Client: The surface in question is on UvsY, a recombination mediator protein, here from Eurybiavirus. The binder, a nanobody, covers a mostly helical face of it, along with the loose start of the chain. These are the two sequences.

UvsY, the target: MNLETLNDMWEKDSQLNDEKLDHDSLAIPKLHAKYLRLYNNFTTLRDQAELDVKRTYRDRWEYYTGKSEKPFPMKLIKTDVAIYLEADQEYQKSVLKAKYLNQMVESIKTILSAINNRSFHIKNAVEFAKFLKGYEI

The nanobody as it starts, the first reference: QVQLQESGGGLVQAGGSLRLSCAASGSPVSKYQVTWYRQAPGKQREWVATMLSGDLIFYASSVEGRFTLSRDNAKNTVYLQMNSLKPEDTAVYYCNLFDVFDNYWGQGTQVTVSS

Predicted structure:
Amino acid sequence: MNLETLNDMWEKDSQLNDEKLDHDSLAIPKLHAKYLRLYNNFTTLRDQAELDVKRTYRDRWEYYTGKSEKPFPMKLIKTDVAIYLEADQEYQKSVLKAKYLNQMVESIKTILSAINNRSFHIKNAVEFAKFLKGYEI
Amino acid sequence: QVQLQESGGGLVQAGGSLRLSCAASGSPVSKYQVTWYRQAPGKQREWVATMLSGDLIFYASSVEGRFTLSRDNAKNTVYLQMNSLKPEDTAVYYCNLFDVFDNYWGQGTQVTVSS
């Protein structure tokens, strides 16, 4: 699931809740449970990705300091190792993955907050969710 | 690179069933989040179902209870079992594999549900 898919799912779920609020408030706990399951899953994925950043950093440090099986072909002085590590593509990919998963977690948290605030700001929350989908692509 | 082959579409009467397959090659399907989308002519692409890593599955409200998403890691294939089909389910169905920066699409398989 990416941000586009999450936004599409929320857009439909928020519209159905507007129609059901005239007739049935029992859907709110089911909707909250749906997004809470999603939140817990992505929180676990984010936490694992953050640990993977640390492991990738150590593995690339061993590579650039000549401590891996097939080390970096140049001998680097200590100050240059940090420059190469921070620019390392495998390290950068791991950092970007962790940042993306954190953005997913924060987006789901915002949706859960909107569900919790439903009785006070239902119409405004639906209109803001549609507005945010147009800008957060 | 990952390649996807969708199959199992066709013509079916309302109330019938179909099973769509999405066979992946080049990487384990279990590495990715798997999503089914559908698109009817002249309409926007619609989210149908998503399987996250660890077999956690979410369905669109329009298909919940009728569609079942599953994965066979030995065959490297994802299935969408579609039961109690309605004419409104008529669309091209697309399989998508996603892993942050990797985003692979199949060519789609046509599903047509007649009254």

Which residues make up that surface?

Consultant: Three stretches of the target come together. The first is the chain start, Met1 and Asn2, running into a helix with Glu4, Thr5, Asp8, Met9, Lys12 and Asp13. The second is a helix with Lys34, Arg37, Leu38, Asn41 and Phe42. The third is a helix with Lys93, Leu96, Lys97 and Tyr100. So the face mixes many positive charges, a few negative ones and some greasy patches. Binder residues are numbered straight along the chain, not by an antibody scheme. The structures are models, and whether each change helps or hurts binding is a computed prediction that no experiment has confirmed.

Client: The first round changes phenylalanine 98 to aspartate, in the nanobody's third binding loop, CDR3. How does it fare?

Consultant: It is predicted to bind about as well as the reference, so the starting design stays. Neither version is placed on UvsY with any confidence, so there are no contacts to compare. A large greasy ring gives way to a small negative charge, but without a trusted pose the tie teaches little about position 98.

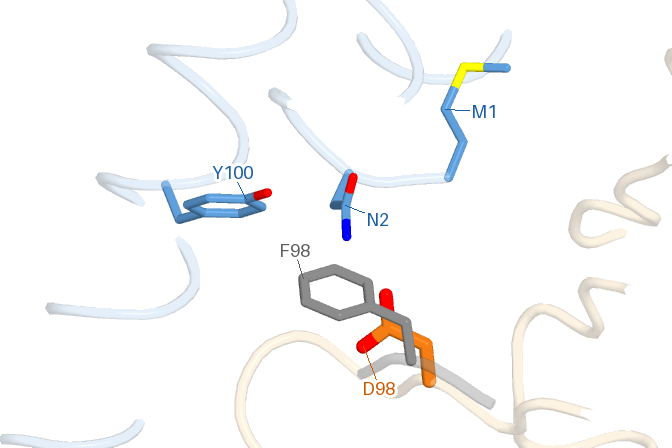
Phenylalanine 98 to aspartate, with the old side chain in gray, the new one in orange and the target's Met1, Asn2 and Tyr100 in blue. Each close-up shows one of several predicted models, with close polar atoms joined by dashes; a bond that most other predictions lack is treated as absent in the text.

Client: Next, serine 53 to threonine, in the second loop, CDR2?

Consultant: The model sees no real difference, and the reference is unchanged. Threonine keeps serine's hydroxyl and adds one methyl group, a small step in size. Again neither version has a reliable placement, so what residue 53 does at the surface stays open.

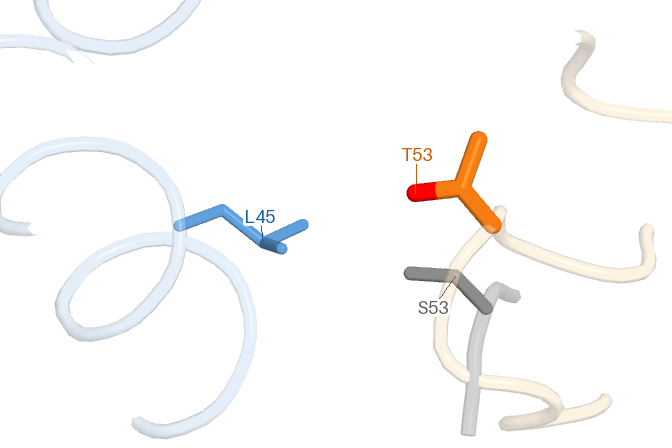
Serine 53 to threonine, with the target's Leu45 drawn.

Client: Then back to CDR3, with phenylalanine 98 to tyrosine?

Consultant: This one is also level with the reference by prediction, and it is not carried forward. Tyrosine keeps the aromatic ring and adds a hydroxyl. The pose is still uncertain on both sides, so the model cannot say what that hydroxyl would meet.

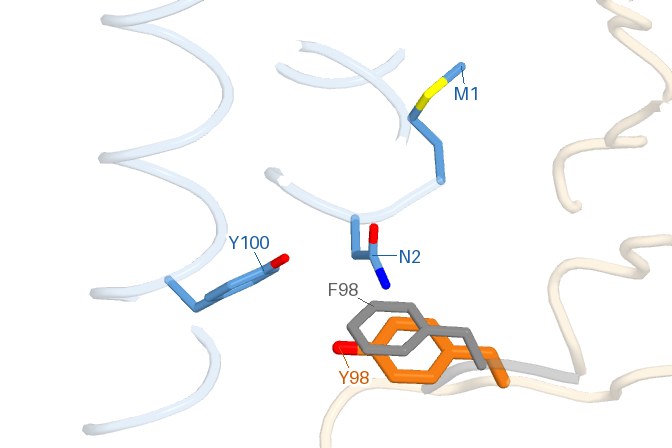
Phenylalanine 98 to tyrosine, with the target's Met1, Asn2 and Tyr100 drawn.

Client: And tyrosine 59 to methionine, at the end of CDR2?

Consultant: Predicted binding holds about even, and the starting design remains the reference. The change trades an aromatic, partly polar side chain for a flexible greasy one. With no dependable pose before or after, the contacts cannot explain the result.

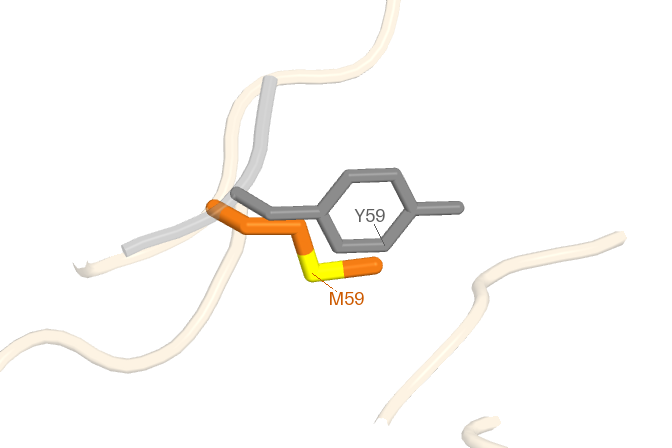
Tyrosine 59 to methionine, with no target residue close enough to be drawn.

Client: The following round turns to the first loop, CDR1, with glutamine 33 to serine. What happens?

Consultant: The modelled interface improves greatly, and this design becomes the new reference. The nanobody now has a confident placement, in which Ser33 hydrogen-bonds to the backbone of the target's Met1. Glutamine is polar too, but longer, so a likely reason is that a short polar side chain suits the space beside the chain start.

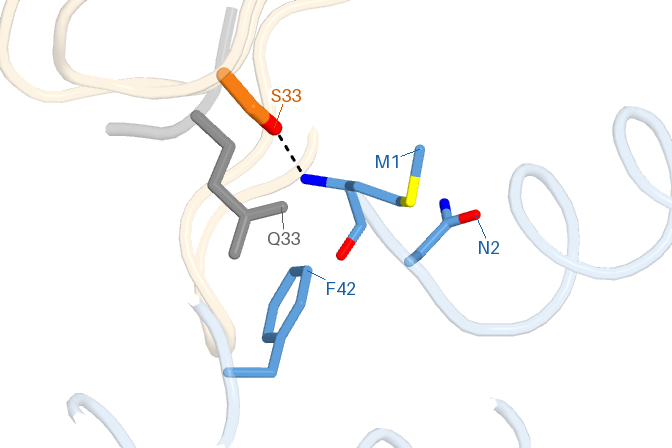
Glutamine 33 to serine, with the target's Met1, Asn2 and Phe42 drawn.

Client: What if that same position goes from serine 33 to methionine?

Consultant: It is predicted to bind far worse, so the reference keeps Ser33. The hydrogen bond to Met1 disappears along with the confident pose. Methionine is both bulkier than serine and unable to replace its hydroxyl, and either could account for the loss.

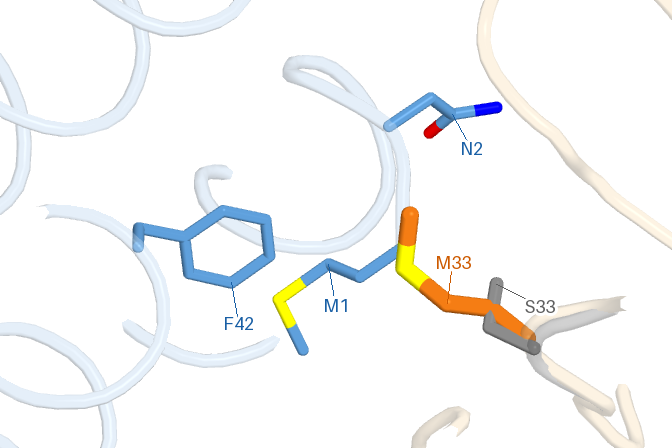
Serine 33 to methionine, laid onto the earlier design's pose, with the target's Met1, Asn2 and Phe42 drawn.

Client: Now leucine 52 to methionine, in CDR2, one greasy side chain for another?

Consultant: That is expected to be a weaker binder, and the reference stands. Leu52 rests against the target's Phe42. Met52 keeps that contact and adds Met1, while the binder's Trp47 picks up Thr5. Elsewhere, though, Tyr37 loses its hydrogen bond to Asp8 and Ala60 comes away from Lys12. The likelier cost is in those losses, rather than at residue 52 itself.

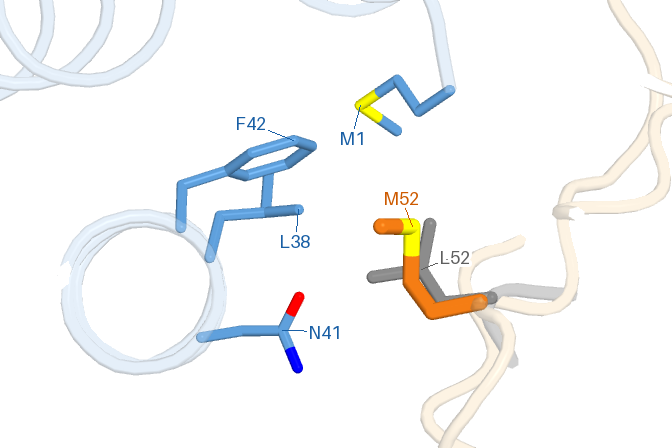
Leucine 52 to methionine, with the target's Met1, Leu38, Asn41 and Phe42 drawn.

Client: Threonine 35 sits at the end of CDR1. What does changing it to leucine do?

Consultant: It is much less likely to bind, by the model, and is not kept. In the reference, Thr35 makes only a faint contact with the target's Thr5, yet with leucine the confident pose is gone. Leucine is larger and has no polar group, so it may simply not fit so close to the helix.

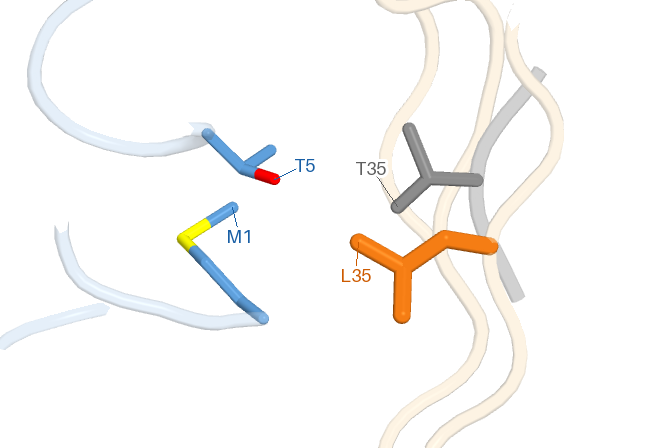
Threonine 35 to leucine, with the target's Met1 and Thr5 drawn.

Client: And valine 29 to isoleucine, also in CDR1?

Consultant: Nothing moves: predicted binding is about the same, and the reference stays as it is. Residue 29 has no lasting contact with UvsY in either version. Isoleucine is only slightly larger and equally greasy, so a tie is unsurprising.

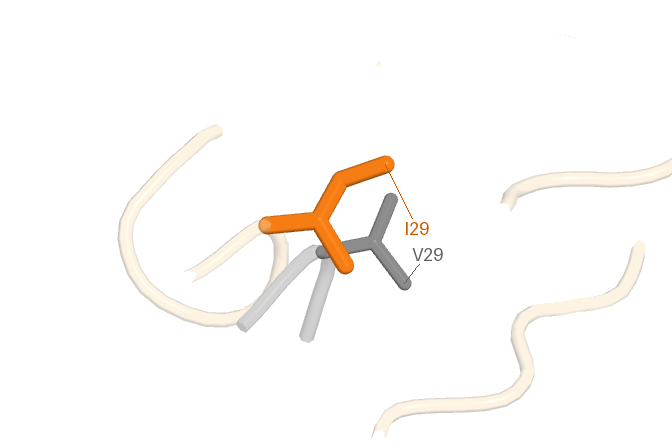
Valine 29 to isoleucine, with no target residue close enough to be drawn.

Client: In CDR3, the next change is aspartate 99 to glutamate. Same charge, longer side chain. Does it matter?

Consultant: It does: the design is predicted to bind better, and it becomes the reference. Asp99 has no lasting contact with the target, whereas Glu99 forms a salt bridge with Lys97. The extra length probably lets the negative charge reach the lysine. The gain comes even though the binder's Leu56 lets go of Asn41.

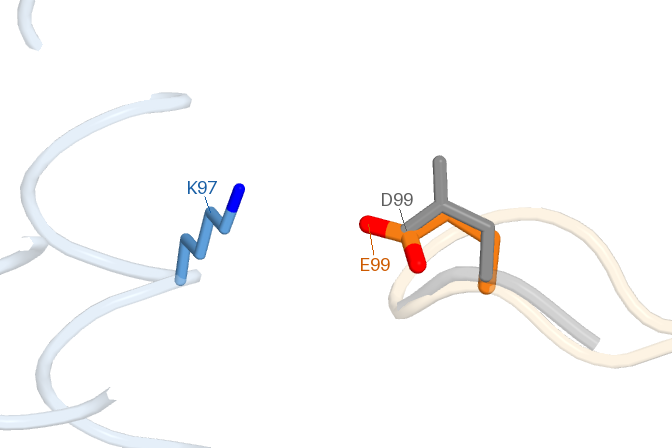
Aspartate 99 to glutamate, with the target's Lys97 drawn.

Client: Returning to CDR1, how about serine 33 to valine, which is small but not polar?

Consultant: The modelled interface deteriorates badly, so Ser33 stays in the reference. Val33 does lie against Met1, but the hydrogen bond to that residue's backbone is gone and the nanobody settles in a different pose. Since valine is still fairly small, the missing polar group looks important here, not size alone.

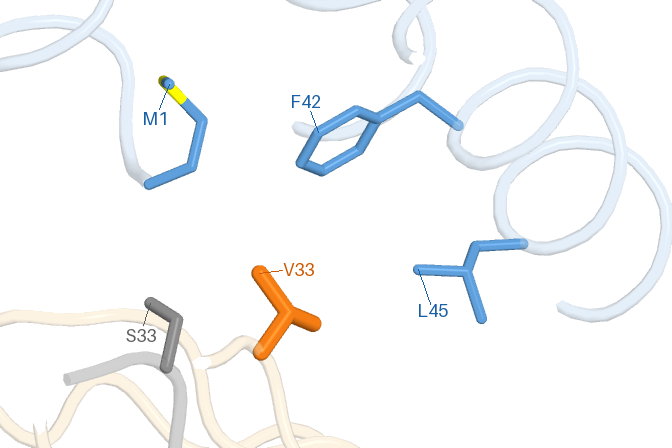
Serine 33 to valine, with the target's Met1, Phe42 and Leu45 drawn.

Client: Phenylalanine 98 to tyrosine comes round again, now in a reference with Ser33 and Glu99. Is the answer clearer?

Consultant: The two are still predicted to bind equally well, and phenylalanine is retained. This time there are contacts to read: Phe98 lies against the target's Met1, Asn2 and Tyr100, and Tyr98 touches the same three. The shared aromatic ring probably does the work, with the added hydroxyl gaining nothing visible.

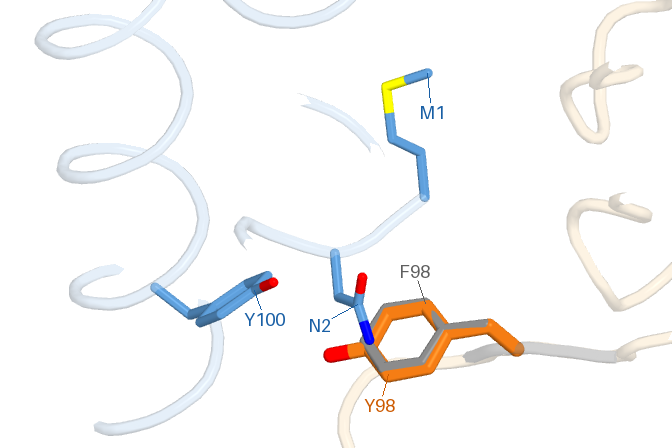
Phenylalanine 98 to tyrosine in the later reference, with the target's Met1, Asn2 and Tyr100 drawn.

Client: What about phenylalanine 98 to methionine, which stays greasy but drops the ring?

Consultant: It is less likely to bind, by the model, so the reference does not change. Met98 still touches Met1 and Asn2 but no longer reaches Tyr100, and the binder's Leu52 loses Phe42. Without a ring, methionine may be a poorer partner for the tyrosine, though the loss at Leu52 could matter as much.

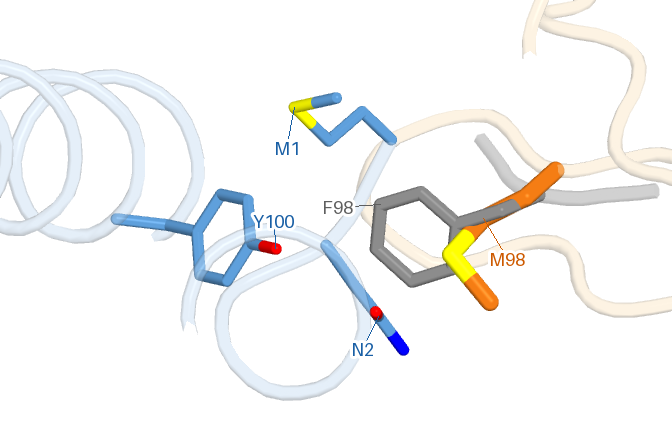
Phenylalanine 98 to methionine, with the target's Met1, Asn2 and Tyr100 drawn.

Client: At the start of CDR3, asparagine 96 to tyrosine puts in a much larger side chain. With what effect?

Consultant: A stronger binder is expected, and this design takes over as the reference. Asn96 makes no lasting contact, while Tyr96 hydrogen-bonds to the target's Asn2. The larger side chain, still polar at its tip, plausibly spans a gap that asparagine leaves. The rest shifts too: Leu56 regains Asn41, Leu52 leaves Asn41, and the salt bridge from Glu99 to Lys97 is no longer seen.

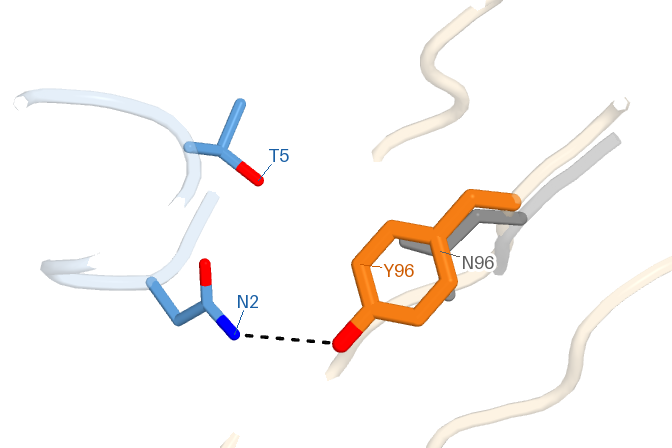
Asparagine 96 to tyrosine, with the target's Asn2 and Thr5 drawn.

Client: With Tyr96 in place, does phenylalanine 98 to aspartate behave differently from the first time?

Consultant: By prediction it is once more a tie, and Phe98 stays. The contacts do change, however. Asp98 gives up Tyr100 but hydrogen-bonds to the backbone of Met1 and Asn2 while still touching both. New polar contacts may be making up for the lost ring, something methionine could not offer.

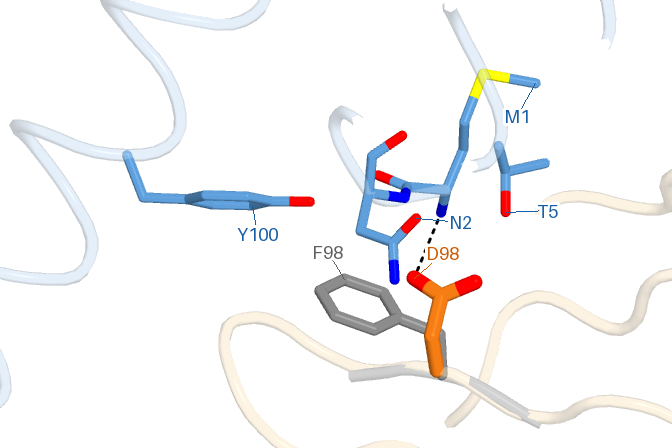
Phenylalanine 98 to aspartate in the later reference, with the target's Met1, Asn2, Thr5 and Tyr100 drawn.

Client: Since Glu99 no longer holds Lys97, can glutamate 99 go back to aspartate?

Consultant: The model says no: it is predicted to bind far worse, and Glu99 is kept. The confident pose vanishes, although Glu99 has no lasting contact in the reference. The contacts therefore don't explain the size of the drop. All that can be said is that the shorter acid is disfavored here too.

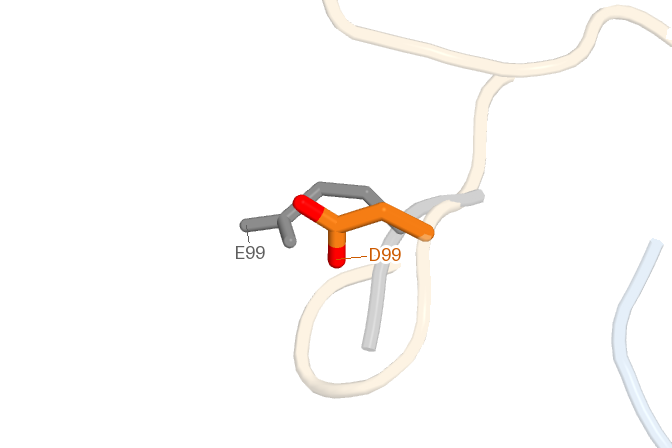
Glutamate 99 to aspartate, with no target residue close enough to be drawn.

Client: In CDR2, threonine 50 to serine trims away one methyl group. Is it missed?

Consultant: Apparently not, as predicted binding is about the same and the reference is unchanged. Thr50 sits against the target's Met1, while Ser50 has only weak contact with Met1 and Thr5. That methyl probably adds little to the interface.

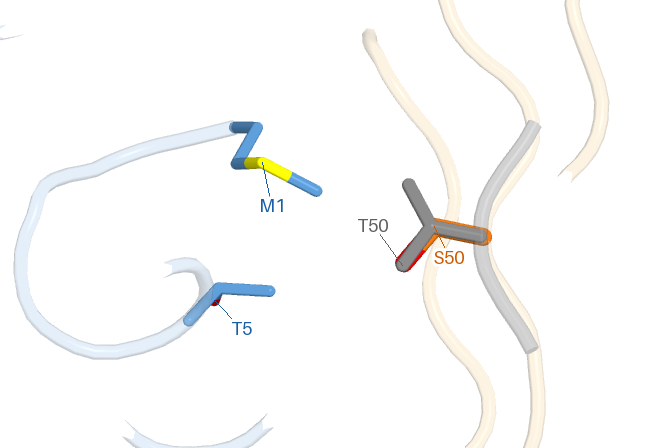
Threonine 50 to serine, with the target's Met1 and Thr5 drawn.

Client: And threonine 35 to glutamate, which brings a charge to a position already tried with leucine?

Consultant: This is expected to be a much weaker binder, and Thr35 remains. It touches the target's Thr5 in the reference, and with glutamate no trusted pose survives. Leucine and glutamate differ in polarity but are both larger than threonine, so lack of room is the simplest shared explanation.

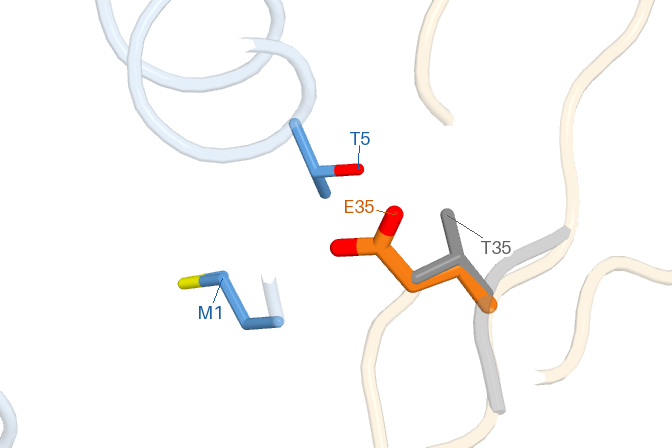
Threonine 35 to glutamate, laid onto the earlier design's pose, with the target's Met1 and Thr5 drawn.

Client: So which design stands as the best overall?

Consultant: It is the reference from the asparagine 96 to tyrosine round, which carries three changes from the start: Ser33, Glu99 and Tyr96. It is predicted to bind far better than the starting design, with a confident modelled interface.

The best design: QVQLQESGGGLVQAGGSLRLSCAASGSPVSKYSVTWYRQAPGKQREWVATMLSGDLIFYASSVEGRFTLSRDNAKNTVYLQMNSLKPEDTAVYYCYLFEVFDNYWGQGTQVTVSS

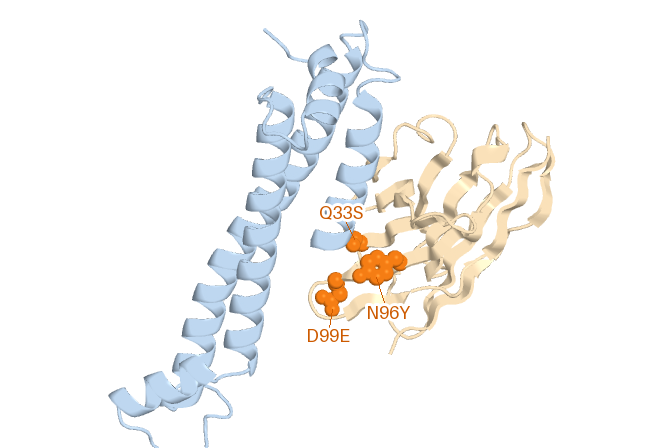
The whole final complex, with the target in pale blue, the binder in pale orange and the side chains that differ from the start as orange spheres.

Client: What, then, does this surface of UvsY want from a binder?

Consultant: At the chain start, the predictions favor a short polar side chain at 33 to hydrogen-bond with the backbone of Met1; glutamine, methionine and valine all fare much worse there. They also favor a tyrosine at 96 to reach Asn2. Position 98 accepts phenylalanine, tyrosine or aspartate, but methionine is disfavored.

Beside Thr5, position 35 should stay small, as threonine is, with leucine and glutamate both avoided. At 52, leucine against Phe42 is preferred to methionine. At 99, glutamate is preferred to aspartate, though its salt bridge to Lys97 is absent from the final model, so the reason remains unsettled.

Other contacts in the final model are untested by any change, so they are suggestions only. Charges pair up, with the binder's Arg45 meeting Glu4 and its Glu46 meeting Lys12, while Tyr37 hydrogen-bonds to Thr5 and Asp8. Greasy side chains cover the helices: Phe58 over Met9, Lys34, Arg37 and Leu38, Phe101 over Lys93 and Leu96, and Val100 beside Lys97 and Tyr100. A sensible next design would keep these and avoid bulk at 33 and 35.